Mutating a Minibinder Against a RecD2 Helix-Hairpin-Helix Domain

The binder covers a largely helical surface of its target, an ATP-dependent RecD2 DNA helicase-like helix-hairpin-helix domain-containing protein. Aliphatic and aromatic side chains lie along this surface, interspersed with polar and charged ones.

The target sequence: MVFLQSHGVGTARAVRIYKTYGDQAVARVQENPYRLALDIHGIGFKTADQLAMQLGIDRVSLIRAQAGVRHVLQEYSGEGHCAQGYQPLVEASVKLLEIPEATIKQAIQVEMDEERLTPETINNEPCLFLTPLYQSYFLSPKPDASYP

The starting binder, 94 residues long: SSDEELVEQFRSVSSGRSAFSFILLFYLAGKLSPLELLELAREAGNKSLASIVERAIRKSKNPEALSNFEEFKRALEEAVAAFEEEEEEEEEEQ

Backbone model:
């Protein structure tokens, strides 16, 4: 059985990483591969997680939990939802990451403290936004038909 | 095309620490085997890079070691160091 990965996809990815970080690329990836999903267009959580596994990063690490939580919210927003309830977010993150719920809750708190997630109560339910989406929907000016 | 950009990247990388970082990145993120890395370096005409990769392959104890990231990293570190030592000796002889 041949285990194959497309060299065109993998090598294009490496070219983008090298163009972004230059000679520091391996050090950056070894320190936190999940920053690739933040910094590099076309690199998502699953690719970053594969690199993390190769590098021996603990599956229960806080950086993995933080990245996974953000990924769950990004998938949810792609389905047309701008926010997710706290408990559904925790449950979806446990399914994705297969790590303790306590670690997920800790990661959510860190993400809120660092303002990558914004908490907001909607219809008396605690919800979480990716902060850029929150700013887009609540803080940015919107087109107004009354404006000449 | 992506193939031309890849070969150009291999052609333009300098020796030493840049070669180490570049090869290891493409091994890790590009999913290229050491033999594929060697072939690309040769196709690009980058003789220094090809020599470094070839040396790393030869210093490995067995093929299984080449598929392990830490083992290949170690072999590559040694190959870069050996290559730089040979360059210093050649410069002193001139």
């Amino acid at each position: 059985m041949v285990f194959l990965q497309s060299h065109g996809v993998g090598t294009a990815r490496a070219v983008r990483i090298y163009k972004t970080y230059g000679d520091q690329a391996v050090a950056r990836v070894q320190e936190n591969p999940y920053r690739l999903a933040l910094d590099i267009h076309g690199i998502g959580f699953k690719t970053a997680d594969q690199l993390a596994m190769q590098l021996g990063i603990d599956r229960v690490s806080l950086i993995r939990a933080q990245a996974g939580v953000r990924h769950v919210l990004q998938e949810y927003s792609g389905e047309g939802h701008c926010a997710q309830g706290y408990q559904p977010l925790v449950e979806a993150s446990v399914k994705l990451l297969e790590i303790p719920e306590a670690t997920i809750k800790q990661a959510i708190q860190v993400e809120m403290d660092e303002e990558r997630l914004t908490p907001e109560t909607i219809n008396n339910e605690p919800c979480l936004f990716l902060t850029p989406l929150y700013q887009s929907y609540f803080l940015s000016p919107k087109p107004d038909a009354s404006y000449p | 095309s992506s193939d031309e950009e890849l070969v150009e990247q291999f052609r333009s990388v300098s020796s030493g620490r840049s070669a180490f970082s570049f090869i290891l990145l493409f091994y890790l993120a590009g999913k290229l085997s050491p033999l594929e890395l060697l072939e690309l370096a040769r196709e690009a005409g980058n003789k220094s890079l090809a020599s470094i990769v070839e040396r790393a392959i030869r210093k490995s104890k067995n093929p299984e070691a080449l598929s392990n990231f830490e083992e290949f990293k170690r072999a590559l570190e040694e190959a870069v160091a050996a290559f730089e030592e040979e360059e210093e000796e050649e410069e002193e002889e001139q």

All structures and outcomes here are computed rather than measured, so every effect on binding is a prediction.

At the start, the binder's second helix lies across the target, with further contacts from the loop after it and from helices 1, 3 and 6. Each step mutates the running best, initially this starting design, and only mutations that improve on it are carried forward.

The first step is L24W, in binder helix 2, where the leucine rests against target V26. According to the prediction, the L24W variant binds the target far worse than the running best. No reliable binding arrangement emerges, perhaps because the indole ring is too large for the space that leucine fills.

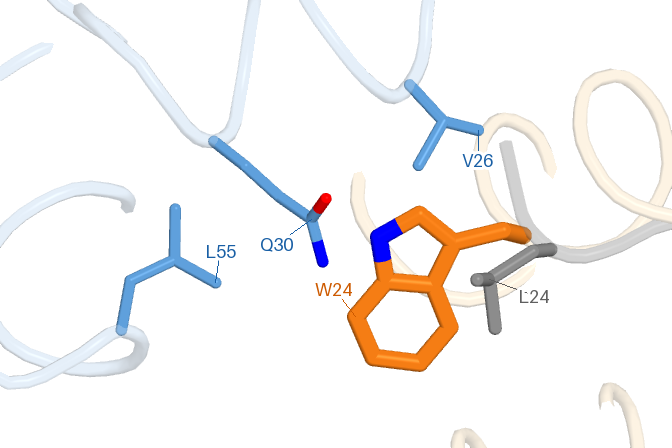
L24W near target V26, Q30 and L55, with the old side chain in gray, the new one in orange and target residues in blue. Throughout, dashed lines are the polar contacts of just the one model drawn; the text counts only contacts that most of the models share.

Next, E36I replaces a helix 3 glutamate that lies against target H7 and hydrogen bonds to it. Against the target, variant E36I shows a large predicted loss in affinity. The binder cannot be placed with confidence. An isoleucine side chain cannot form the hydrogen bond, which may account for the loss.

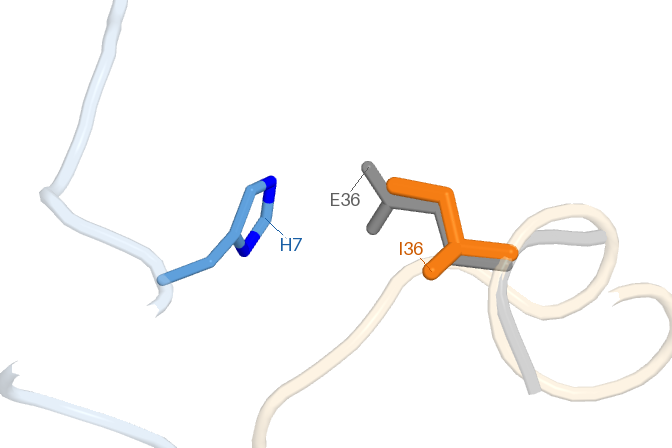
E36I beside target H7, with the variant laid onto the earlier design's pose.

S18V/K31L makes two polar binder residues hydrophobic. S18 in helix 2 hydrogen bonds to target D23, and K31 in the following loop to target Q54. With the running best as the baseline, S18V/K31L sharply lowers computed affinity. The model finds no dependable complex. Both side chains give up their hydrogen-bonding groups, but their separate costs are unknown.

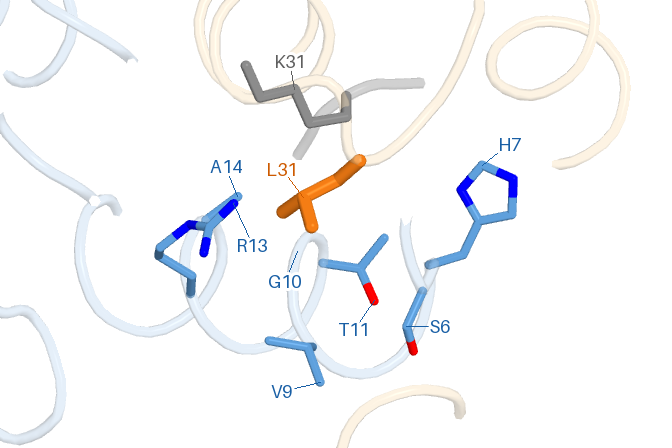
K31L near target H7, G10 and T11, with the variant laid onto the earlier design's pose.

L6I/F22Y changes a helix 1 leucine touching target T11 and a helix 2 phenylalanine touching target Y18. Owing to L6I/F22Y, the modeled complex strengthens, and this variant becomes the running best. Binder I6 reaches target L4 as well as T11, while binder Y22 stays against target Y18. Elsewhere, binder S21, F26 and L40 gain contacts with target Y18, T11 and M1, respectively. Target D23 loses its hydrogen bond to binder S18 and its packing against S21, and binder L32 leaves target T11. These conservative mutations may let the helices settle more snugly, although neither can be credited alone.

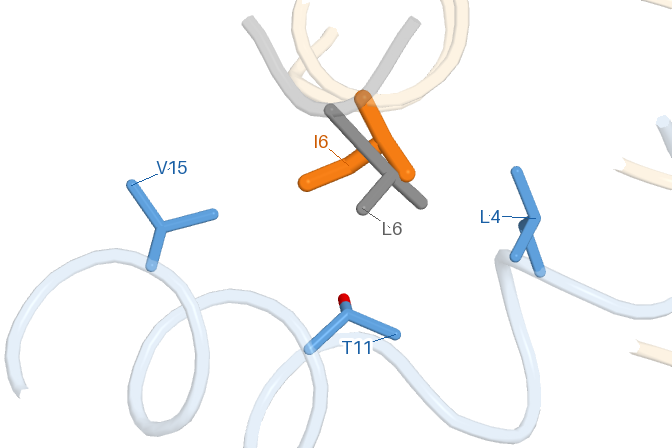
L6I with target L4, T11 and V15.

E5M alters a helix 1 glutamate that forms a salt bridge with target K19 in the starting design but only grazes it in the running best. The E5M variant's predicted grip on the target is about as tight as before. Methionine finds no lasting partner, so the mutation seems to exchange one marginal side chain for another. The running best keeps E5.

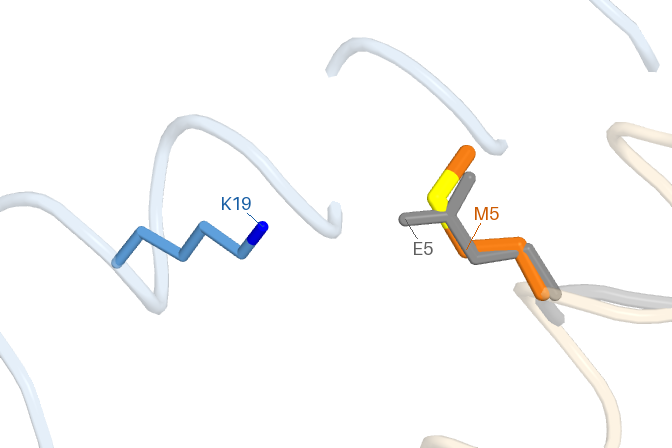
E5M with target K19.

G30A adds a methyl group at the end of binder helix 2, where the glycine backbone hydrogen bonds to target H7. The prediction has the G30A variant binding far worse than the running best. Its position on the target becomes uncertain. The backbone may approach too closely to leave room for a side chain, or it may need a conformation that glycine adopts most easily.

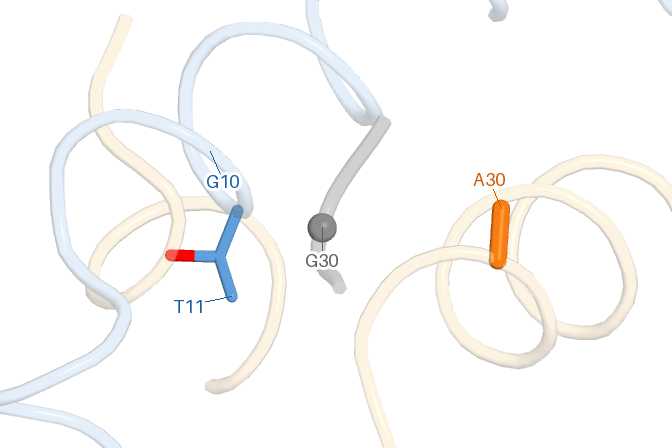
G30A near target G10 and T11, with the variant laid onto the earlier design's pose.

L25A/K73R shortens a helix 2 leucine nestled among target I17, Y18, A25 and V26, and replaces a helix 6 lysine lying against target Q30. For variant L25A/K73R, the computed result is a large loss in affinity. No convincing complex forms. Arginine preserves the charge, whereas alanine removes most of a well-surrounded hydrophobic side chain, so L25A is the likelier cause, though it is not tested alone.

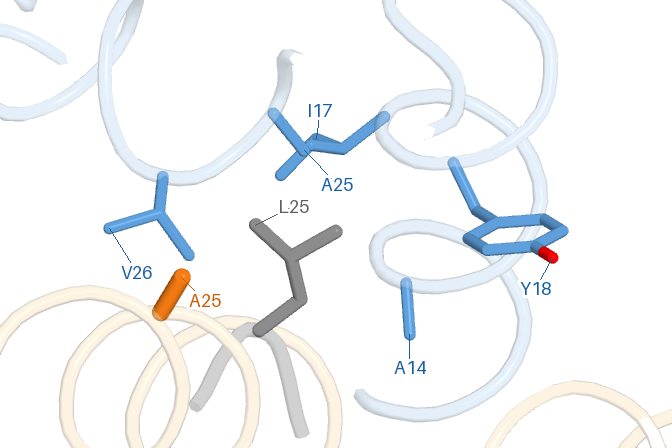
L25A with target A14, I17, Y18, A25 and V26.

E5F/K31I replaces the binder glutamate that brushes target K19 and the loop lysine that hydrogen bonds to target Q54. Relative to the running best, E5F/K31I greatly lowers predicted affinity. The binder has no well-defined placement. Since position 5 tolerates methionine, and both variants with a hydrophobic residue at 31 fare badly, suspicion falls on losing the lysine. The bulky phenylalanine could also contribute.

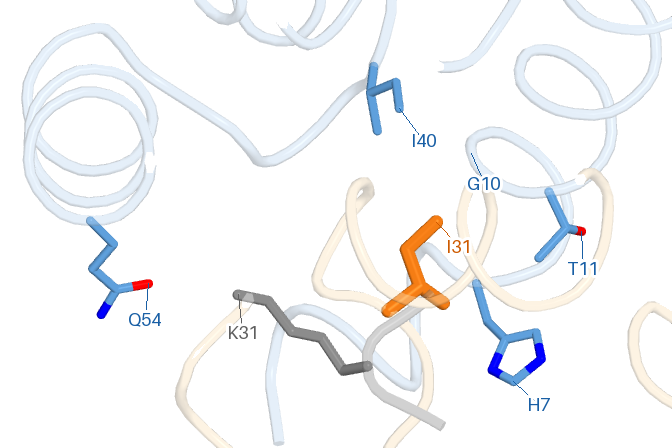
K31I with target H7, G10, T11, I40 and Q54.

F26L changes a helix 2 phenylalanine whose ring spans target T11, A14 and V15. Owing to F26L, the complex is expected to weaken. Of those three partners, leucine retains only A14. Binder S21, L40 and K73 also lose contacts with target Y18, M1 and Q30, respectively. New contacts from binder S2 and I6, and a restored hydrogen bond from S18 to target D23, apparently do not compensate. The broad ring probably covers these small target side chains better than leucine can.

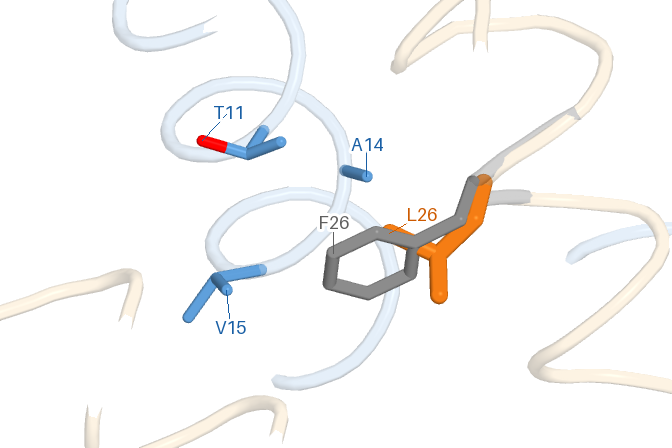
F26L with target T11, A14 and V15.

D3M/L25H alters a helix 1 aspartate touching target L4, along with the leucine set among target I17, Y18, A25 and V26. The D3M/L25H variant's modeled grip is far looser than before. No trustworthy arrangement is found. Polar histidine plausibly suits this hydrophobic patch poorly, which agrees with the alanine variant in suggesting a need for leucine's nonpolar bulk. Again, a second mutation clouds the attribution.

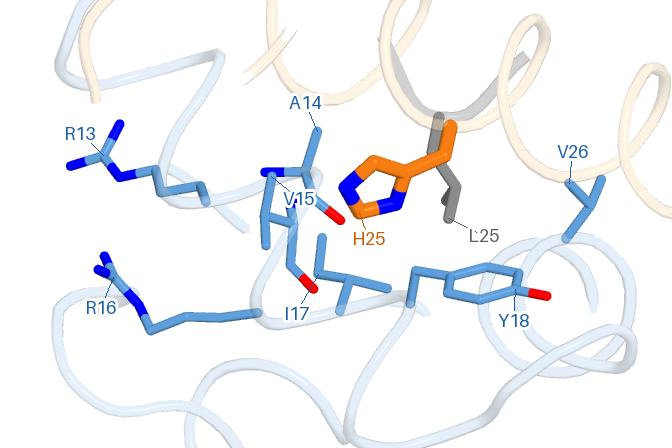
L25H near target I17, Y18 and V26, with the variant laid onto the earlier design's pose.

E70V replaces a helix 6 glutamate in slight contact with target Q30. According to the prediction, the E70V variant binds worse than the running best. Valine makes no persistent target contact, while binder D3 gains one with target M1. These small changes do not readily explain the loss, though valine's low preference for helices may play a part.

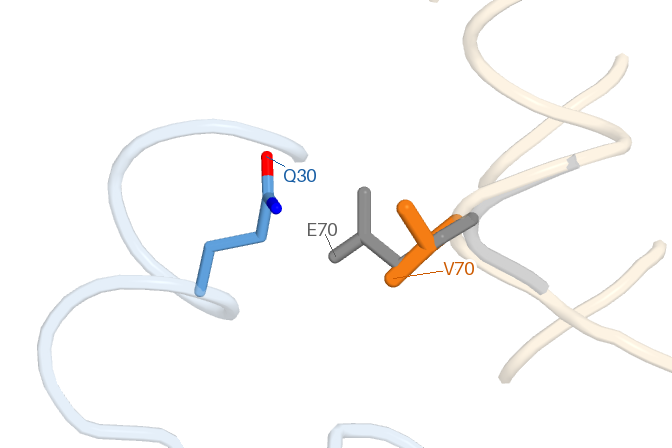
E70V with target Q30.

F69P, also in helix 6, changes a phenylalanine that leans on target Q30 and L55. Variant F69P, modeled against the target, shows a large loss in affinity. The binding arrangement is left unresolved. Proline removes the aromatic surface and lacks the backbone amide hydrogen that a helix uses, so it may damage both the contact and its support.

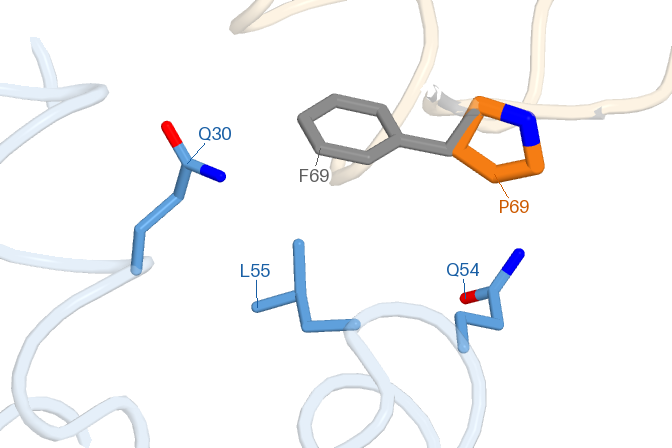
F69P near target Q30, Q54 and L55, with the variant laid onto the earlier design's pose.

L24M/L32P replaces two binder leucines, one in helix 2 against target V26 and one in the loop against target F3 and H7. Compared with the running best, L24M/L32P lowers expected affinity by a wide margin. The binder shifts, with M24 still on target V26 but P32 lacking a stable partner. Binder R17 gains a salt bridge to target D23 and Y22 reaches target V15, while binder D3, A29 and K31 lose their hold on target L4, A14 and Q54. Proline may distort the loop, although an effect of methionine cannot be excluded.

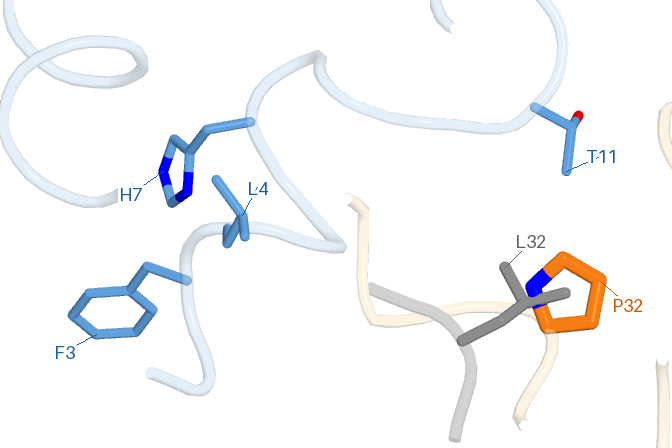
L32P with target F3, L4, H7 and T11.

I6V/F26I shrinks two binder residues that share target T11. I6 also touches target L4, and F26 covers target A14 and V15. Owing to I6V/F26I, the predicted complex weakens greatly. The binder adopts a different pose, in which V6 has no regular contact and I26 meets target A14, V15 and Y18. As with F26L, a smaller aliphatic group may substitute poorly for the ring, and trimming position 6 may add to the loss.

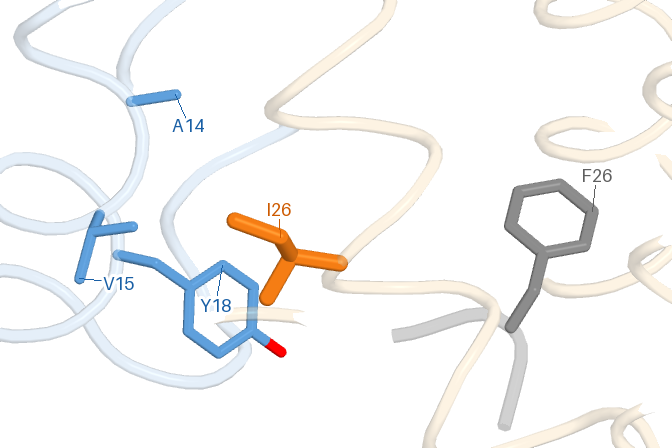
F26I near target A14, V15 and Y18, with the old binder laid onto the new pose.

F69Q/K73I changes two helix 6 residues that touch target Q30, with the phenylalanine also reaching target L55. The F69Q/K73I variant's computed grip is much looser than before. The binder moves, so that Q69 hydrogen bonds to target Q50 and I73 meets target Q54. Helix 1 gains contacts, but binder S21 and Y22 leave target Y18, and S21 loses its hydrogen bond to the backbone of target D23. Together with F69P, this suggests that the phenylalanine helps position the binder, though K73I may share responsibility. New contacts need not mean a better interface.

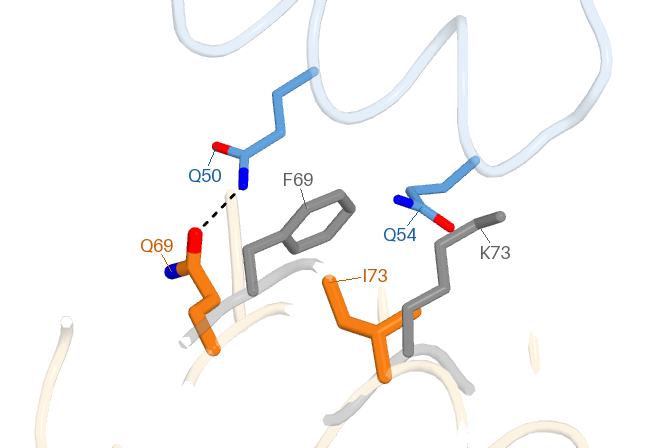
F69Q/K73I near target Q50 and Q54, with the old binder laid onto the new pose.

G30T/L32T puts threonine in place of the binder glycine whose backbone bonds to target H7 and the loop leucine touching target F3 and H7. The G30T/L32T variant is predicted to bind far worse than the running best. The model settles on no clear complex. Because alanine alone is poorly tolerated at position 30, threonine there may suffice to explain the result, and position 32 loses hydrophobic surface too.

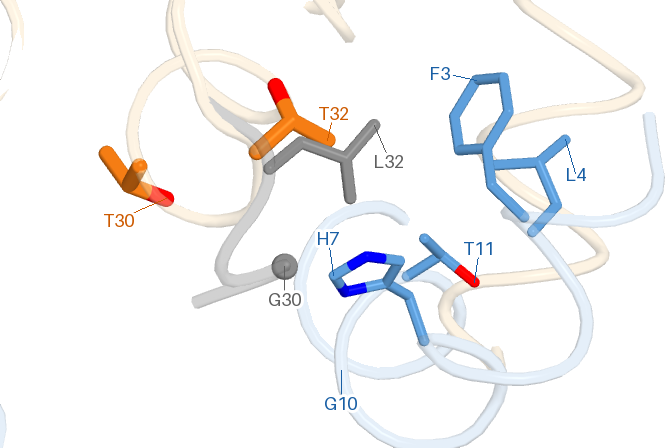
G30T/L32T near target F3, H7 and G10, with the variant laid onto the earlier design's pose.

A29V enlarges a helix 2 alanine that touches target A14. Against the target, variant A29V shows a predicted gain in affinity and becomes the running best. Valine keeps that contact and also reaches target R13 and I17, while binder R17 gains a salt bridge to target D23. The two added methyl groups probably fill space that alanine leaves empty.

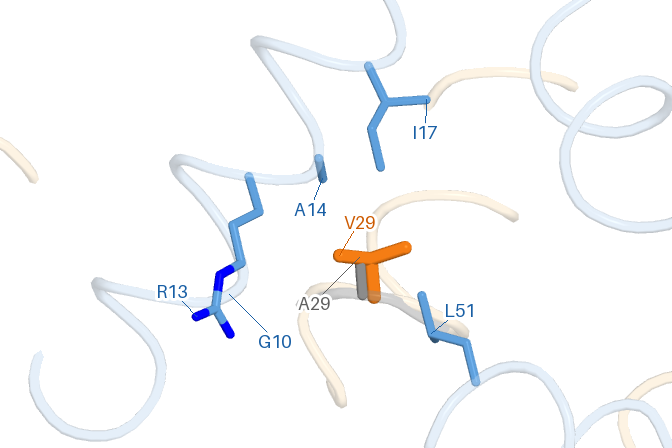
A29V with target G10, R13, A14, I17 and L51.

The best design overall carries L6I/F22Y/A29V and is predicted to bind far better than the start, with a confidently modeled interface.

Its sequence: SSDEEIVEQFRSVSSGRSAFSYILLFYLVGKLSPLELLELAREAGNKSLASIVERAIRKSKNPEALSNFEEFKRALEEAVAAFEEEEEEEEEEQ

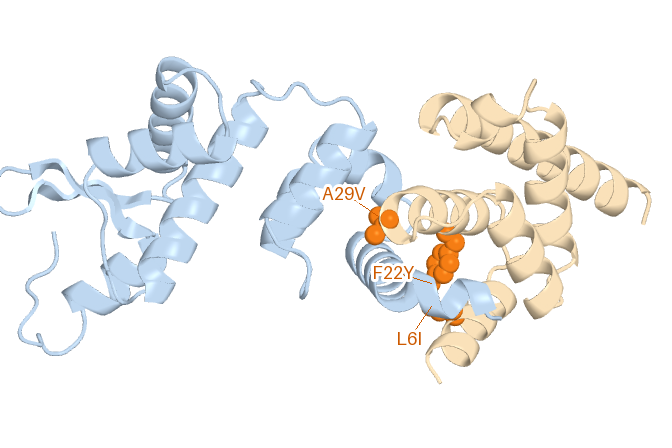
The whole final complex, with the target in pale blue, the binder in pale orange and the side chains of L6I/F22Y/A29V as orange spheres.

For this target, the predictions favor a hydrophobic face on binder helix 2. It has leucine at 24 and 25 around target V26, an aromatic ring at 22 against target Y18, phenylalanine at 26 over target T11, A14 and V15, and valine at 29 reaching target I17. Binder L28 adds contacts with target L51, Q54 and L55, but is never varied. Glycine is favored at 30, where the helix ends.

Around that face, the predictions favor nonpolar support from binder I6, L32 and F69, and polar side chains at K31, E36, E70 and K73, although the evidence for positions 6, 22, 25, 31, 32 and 73 comes only from paired mutations. They argue against shrinking the central hydrophobic residues, placing tryptophan at 24, adding a side chain at 30, introducing proline at 32 or 69, and exchanging hydrogen-bonding residues at the rim for hydrophobic ones.